Q: The target is ATP synthase subunit delta from Bacillota, possibly one domain of it.

Target sequence: MSSLIGNRYGEAFFEAGRDENCLDSLYDDVCLLRGVLGENEDFLKVMNAPSVAKEERSRLLDTIFDGNLQPLTLNYLHLLVDKSRFGALQDSLEKFIELYREYKGIICATAVTAVPMSEELTNRLRDKLAAVTGKQVELTCEVDPALISGIRLQMNGEQFDSSVRRRLENLKKSIESAVF

Starting minibinder: MEDEDEEEEKERQKEELKEVLEDLKSAYENFRKYLKNHPGKNPKAAKIYGKIFEELAKIYKEKIKELKELLQ

Predicted structure:
Amino acid sequence: MSSLIGNRYGEAFFEAGRDENCLDSLYDDVCLLRGVLGENEDFLKVMNAPSVAKEERSRLLDTIFDGNLQPLTLNYLHLLVDKSRFGALQDSLEKFIELYREYKGIICATAVTAVPMSEELTNRLRDKLAAVTGKQVELTCEVDPALISGIRLQMNGEQFDSSVRRRLENLKKSIESAVF
Amino acid sequence: MEDEDEEEEKERQKEELKEVLEDLKSAYENFRKYLKNHPGKNPKAAKIYGKIFEELAKIYKEKIKELKELLQ
């Protein structure tokens, strides 16, 4: 709701990437921007400050990002400055990611454990899930100390056919018996 | 009075200087925190974050210079 403008810009950016057949490259840029800007409130404060002229904000974008982003991505950032909508950037990036995942059929899974999983175990679980589903899997790890033991595995949304569902259930049981 | 107005303006400028100094410190600390939390895992992201810090530091240092000149 607070992201209505962000959603509209994110959809437009996604459609532009789809029309130009460069969604994968744009997705890389979007993830990069989300990661870097999500930890840099000072930059966002400057880019949204009324005391900073639009020309100066545009110069900052070029100095920081030129040669590091696809041209379409950099042009998108300039558009947000030009339209005085840079405050909607982060919401627009999240909308782009949502649309990209839907377009690619990416499965989002959450593994909840009593203690943090190692990077090695996380990668192995992601690989096994991808092998079972035949799809790209993005695995999020959460810690819930209230769990007695084991891994709780949750996967979003879409129905799998019965053979894939059976293989997923067998994998889940195997994880519970072997790891814990 | 005009003397009182000038003193009020100088107090405003002193407070602004303090705020910009805090902003520069925050930008530096955020950059150090980023490098500590992401050691060598994404060199492109680290490069961009470094460029962001460099540009913010330029903006803050110029503003600090201007404010110090006004307060002399």

A: Every structure and binding verdict here is a prediction from a modelled interface, not a measurement.

Q: Binder L56 rests against target D42, F43 and V46, and binder Y60 against V46. Do L56R and Y60W make a better or a worse predicted binder?

A: A far worse one, with no reliable placement on the target. Burying a charge beside F43 and V46 is probably costly, though the bulkier tryptophan may contribute.

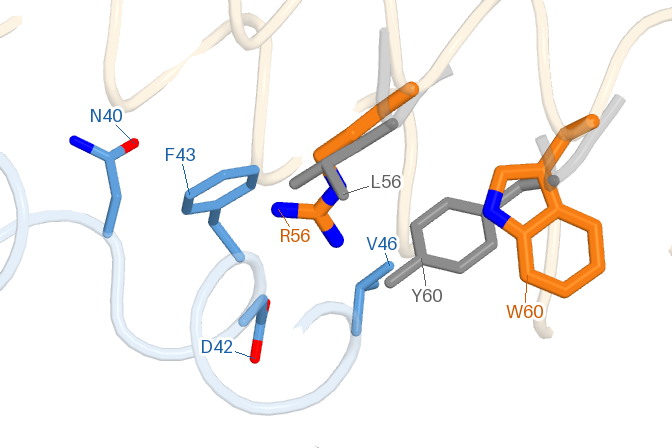
Binder mutations L56R and Y60W near target D42, F43 and V46, with old side chains gray, new ones orange and target residues blue. The close-ups each come from a single predicted structure, whose polar contacts are dashed; only those that persist from model to model count as bonds in the text.

Q: Binder K47 grazes target N68, while L56 meets D42, F43 and V46. How do K47A and L56A affect recognition?

A: Predicted recognition suffers badly, and the pose becomes uncertain. K47 has little contact to lose, so the likelier cause is the gap alanine leaves at 56.

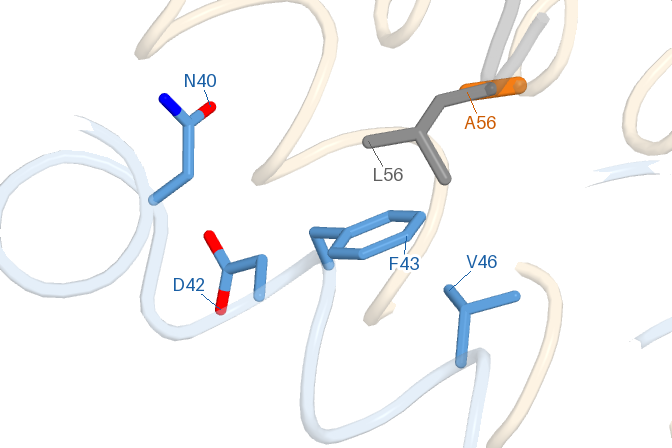
L56A beside target D42, F43 and V46.

Q: Binder H38, in a loop, brushes target E39, and I52 lies against F43 and I64. Do H38R and I52Y reduce affinity?

A: Yes, predicted affinity falls sharply, and no convincing complex forms. Tyrosine may be too large for this spot, but the loop mutation could share the blame.

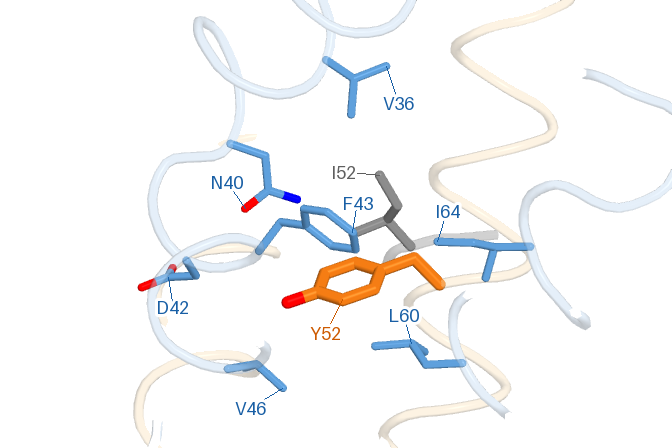
I52Y among target N40, F43 and I64.

Q: Binder Y49 touches target V36, E39 and N40 and hydrogen-bonds to the E39 backbone; K51 leans on I64. True or false: Y49L with K51M weakens binding.

A: False; predicted binding barely shifts. L49 keeps only V36, and M51 still meets I64. Greasy contact seems sufficient here, even without the hydrogen bond. The starting design remains the incumbent.

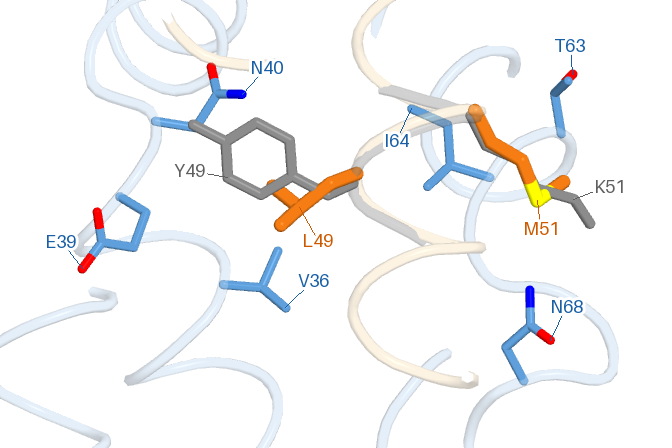
Y49L and K51M near target V36, E39, N40 and I64.

Q: Binder L56 covers target D42, F43 and V46, and Y60 adjoins V46. Is the variant with L56E and Y60R better or worse?

A: Far worse, by prediction. R60 forms a salt bridge with target D42, and the new glutamate hydrogen-bonds to the F43 backbone, but it also puts negative charge against D42. Binder S26 and N30 lose their hydrogen bonds to D42. Repulsion and lost hydrophobic packing probably outweigh the gains.

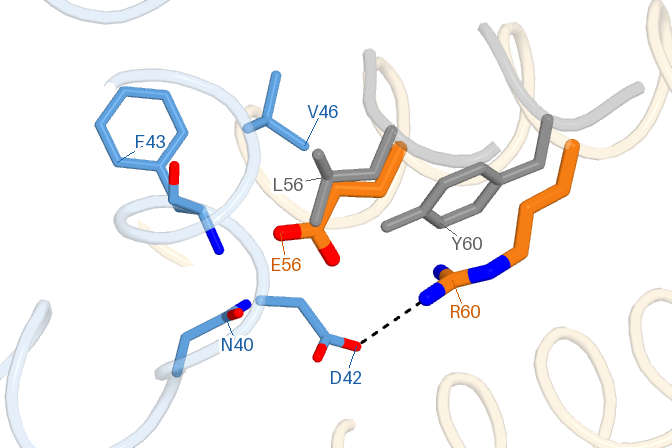
L56E and Y60R around target D42, F43 and V46.

Q: Binder K51 contacts target I64, and L56 the patch of D42, F43 and V46. What do K51R and L56K do to recognition?

A: It suffers greatly in the prediction, with no trustworthy pose. Arginine, alanine, glutamate and lysine at 56 all accompany large losses, suggesting a need for leucine's nonpolar bulk, although each comes with another mutation.

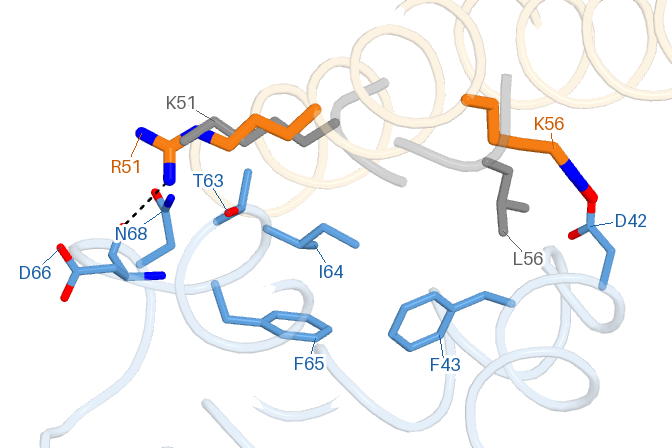
K51R and L56K near target D42, F43 and I64.

Q: Binder S26 hydrogen-bonds to target D42. K44 lies along L32 and N68, bonding to the N68 backbone. Do S26A and K44A lower affinity?

A: Yes, expected affinity drops, though less drastically. A26 only skims D42, and A44 has no lasting contact. The alanines cannot replace those hydrogen bonds or lysine's reach, which probably explains the loss.

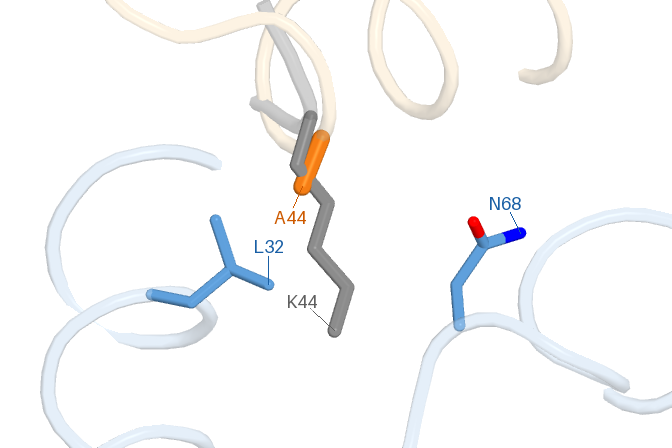
K44A beside target L32 and N68.

Q: Binder K44 reaches target L32 and N68, while Y49 meets V36, E39 and N40. True or false: K44M with Y49P gives a weaker binder.

A: True, it is predicted to be much weaker, with no dependable fit. Since leucine is tolerated at 49, proline may be disrupting the binder's second helix. Methionine also lacks lysine's hydrogen-bonding amine.

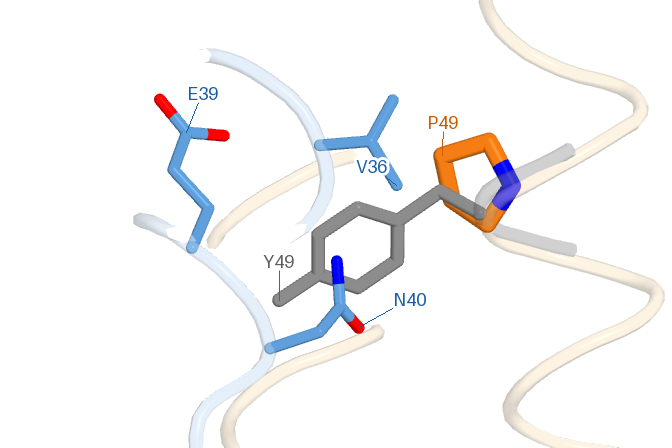
Y49P near target V36, E39 and N40.

Q: Binder A27 hardly reaches target D42, and E62 has no persistent contact. Do A27L and E62R make a better or a worse binder?

A: A better one, as modelled, and it becomes the incumbent. L27 settles against D42, and R62 forms a salt bridge with target E56, while S26 loses its hydrogen bond. Added packing and complementary charge may both help; their shares are unknown.

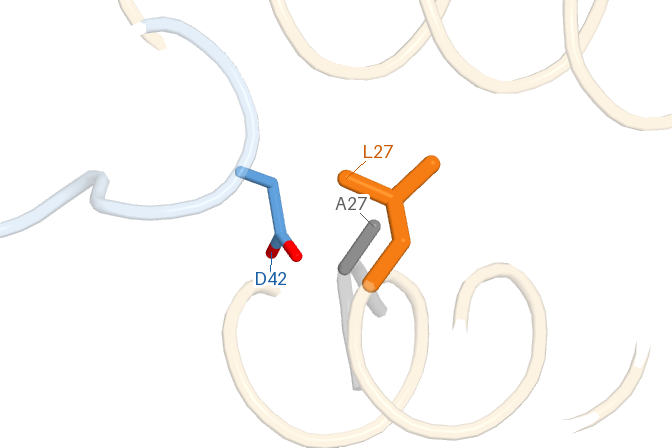
A27L next to target D42.

Q: In that incumbent, binder I52 touches target F43 and I64, and I59 touches target E56 and L60. How does recognition respond to I52S and I59F?

A: Predicted recognition improves, so both mutations carry forward. S52 hydrogen-bonds to N40 and retains I64. F59 spreads across target V46, V52 and E56, although it and binder E55 lose contact with L60. Serine plausibly suits the polar N40 and the ring a broader nonpolar surface, but neither is tested alone.

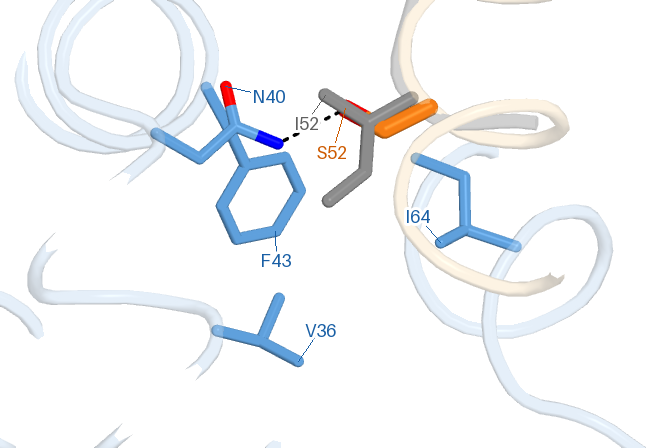
I52S among target V36, N40, F43 and I64.

Q: Binder E55 now forms a salt bridge with target R59 and touches T63 and I64. R62 pairs with target E56, though near the like-charged R59. Do E55K and R62F reduce affinity?

A: Yes, computed affinity falls steeply, and the placement is unreliable. Neither replacement can keep its salt bridge, and lysine would probably repel R59.

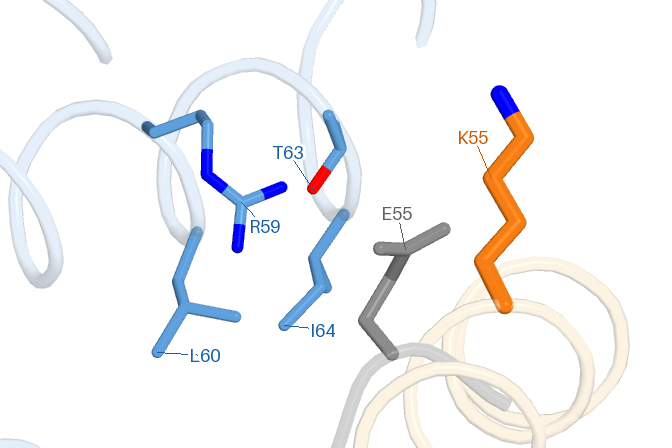
E55K, laid onto the incumbent's pose, near target R59, T63 and I64.

Q: Binder S26 now just brushes target D42, and I48 nestles against L32, F65 and N68. True or false: S26D with I48V weakens binding.

A: False; modelled binding is about level, and the incumbent stays. D26 scarcely meets D42, perhaps limiting repulsion. V48 exchanges L32 for V36 and keeps F65 and N68.

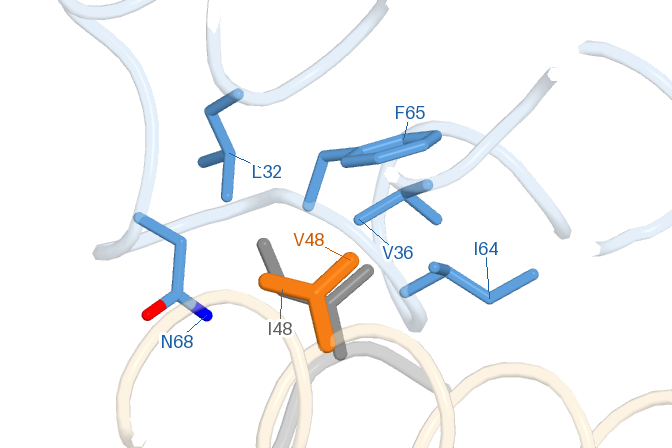
I48V near target L32, V36, F65 and N68.

Q: Binder K63 has no stable target contact, while I48 meets L32, F65 and N68. Are I48V and K63R better or worse together?

A: Neither; the prediction stays comparable, so they are not kept. R63 remains unengaged, and V48 again meets V36, F65 and N68, apparently an even trade.

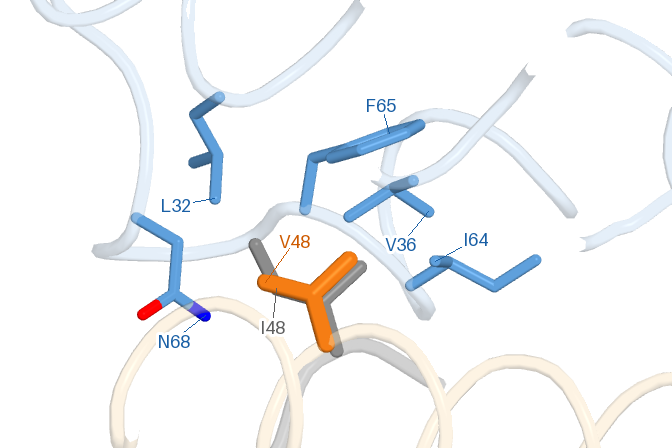
I48V with target L32, V36, I64 and F65.

Q: Binder I48 faces target L32, F65 and N68, and K51 faces I64. How do I48Y and K51Q affect recognition?

A: Predicted recognition suffers severely, leaving no credible pose. Tyrosine may crowd a site that accepts isoleucine and valine, though glutamine's part cannot be separated.

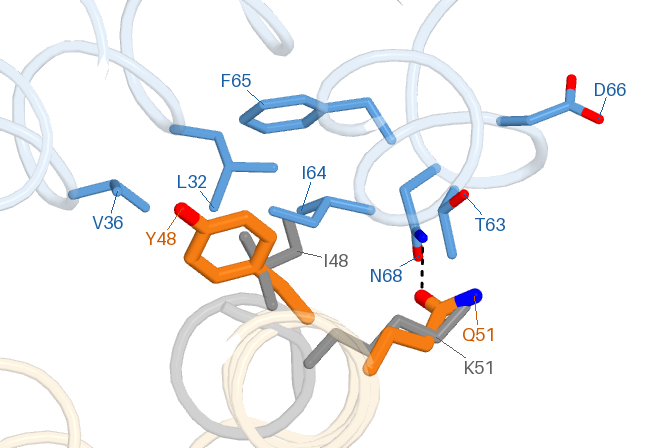
I48Y and K51Q around target L32, I64, F65 and N68.

Q: Binder D5 makes no regular target contact, and I48 adjoins L32, F65 and N68. Do D5T and I48V reduce affinity?

A: No, predicted affinity seems steady, and the incumbent stands. T5 stays out of the interface, while V48 repeats its contacts with V36, F65 and N68. Either branched side chain seems to fit.

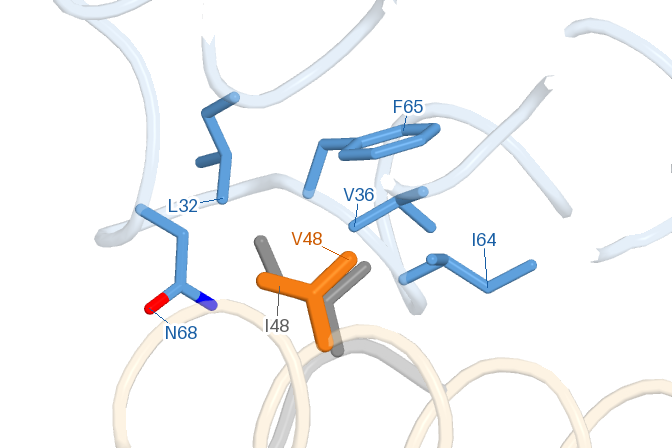
I48V beside target V36, F65 and N68.

Q: Binder S52 bonds to target N40 and touches I64; E55 pairs with target R59 and meets T63 and I64. True or false: S52R with E55D weakens binding.

A: True, it is predicted to be far weaker, with no well-defined pose. Arginine, like tyrosine, may be too large at 52, and the shorter aspartate may miss R59.

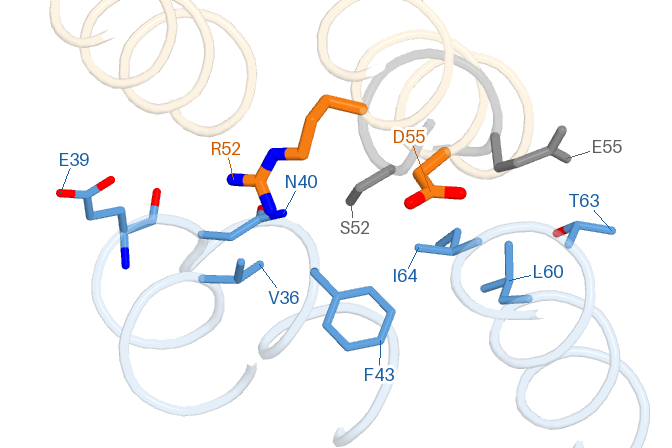
S52R and E55D, laid onto the incumbent's pose, near target N40, F43, T63 and I64.

Q: Which design is best overall?

A: The incumbent carrying A27L, I52S, I59F and E62R. Its interface is confidently modelled, and it is predicted to bind far better than the start.

Final sequence: MEDEDEEEEKERQKEELKEVLEDLKSLYENFRKYLKNHPGKNPKAAKIYGKSFEELAKFYKRKIKELKELLQ

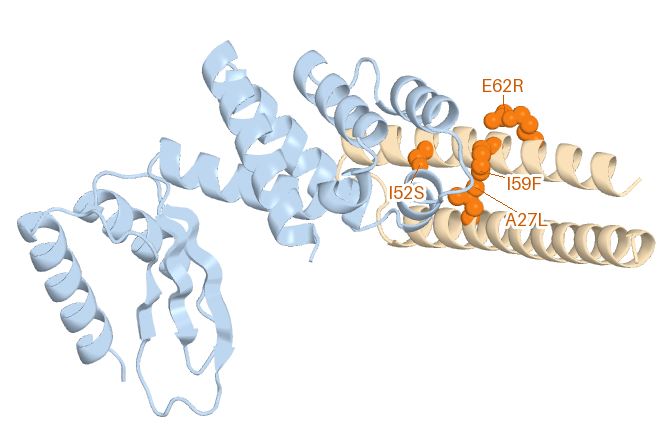
The whole final complex, with the target pale blue, the binder pale orange and side chains that differ from the start as orange spheres.

Q: What does this target want from a binder?

A: The predictions favor an intact second helix with well-fitted nonpolar side chains: binder L56 against target F43 and V46, F59 and Y60 by V46, and isoleucine or valine at 48 against F65. Position 52 seems to want something modest, such as serine bonding to target N40.

Around that core, they favor binder K44 bonding to the backbone of target N68, E55 pairing with target R59, and R62 with target E56. From the first helix, L27 and N30 engage target D42, and D23 pairs with target K45 in the final model. Positions 49 and 51 accept leucine and methionine in the starting design.

The predictions disfavor charge or alanine at 56, large side chains at 48 and 52, proline at 49, and reversing or shortening E55. Because mutations come in pairs, each preference is an inference.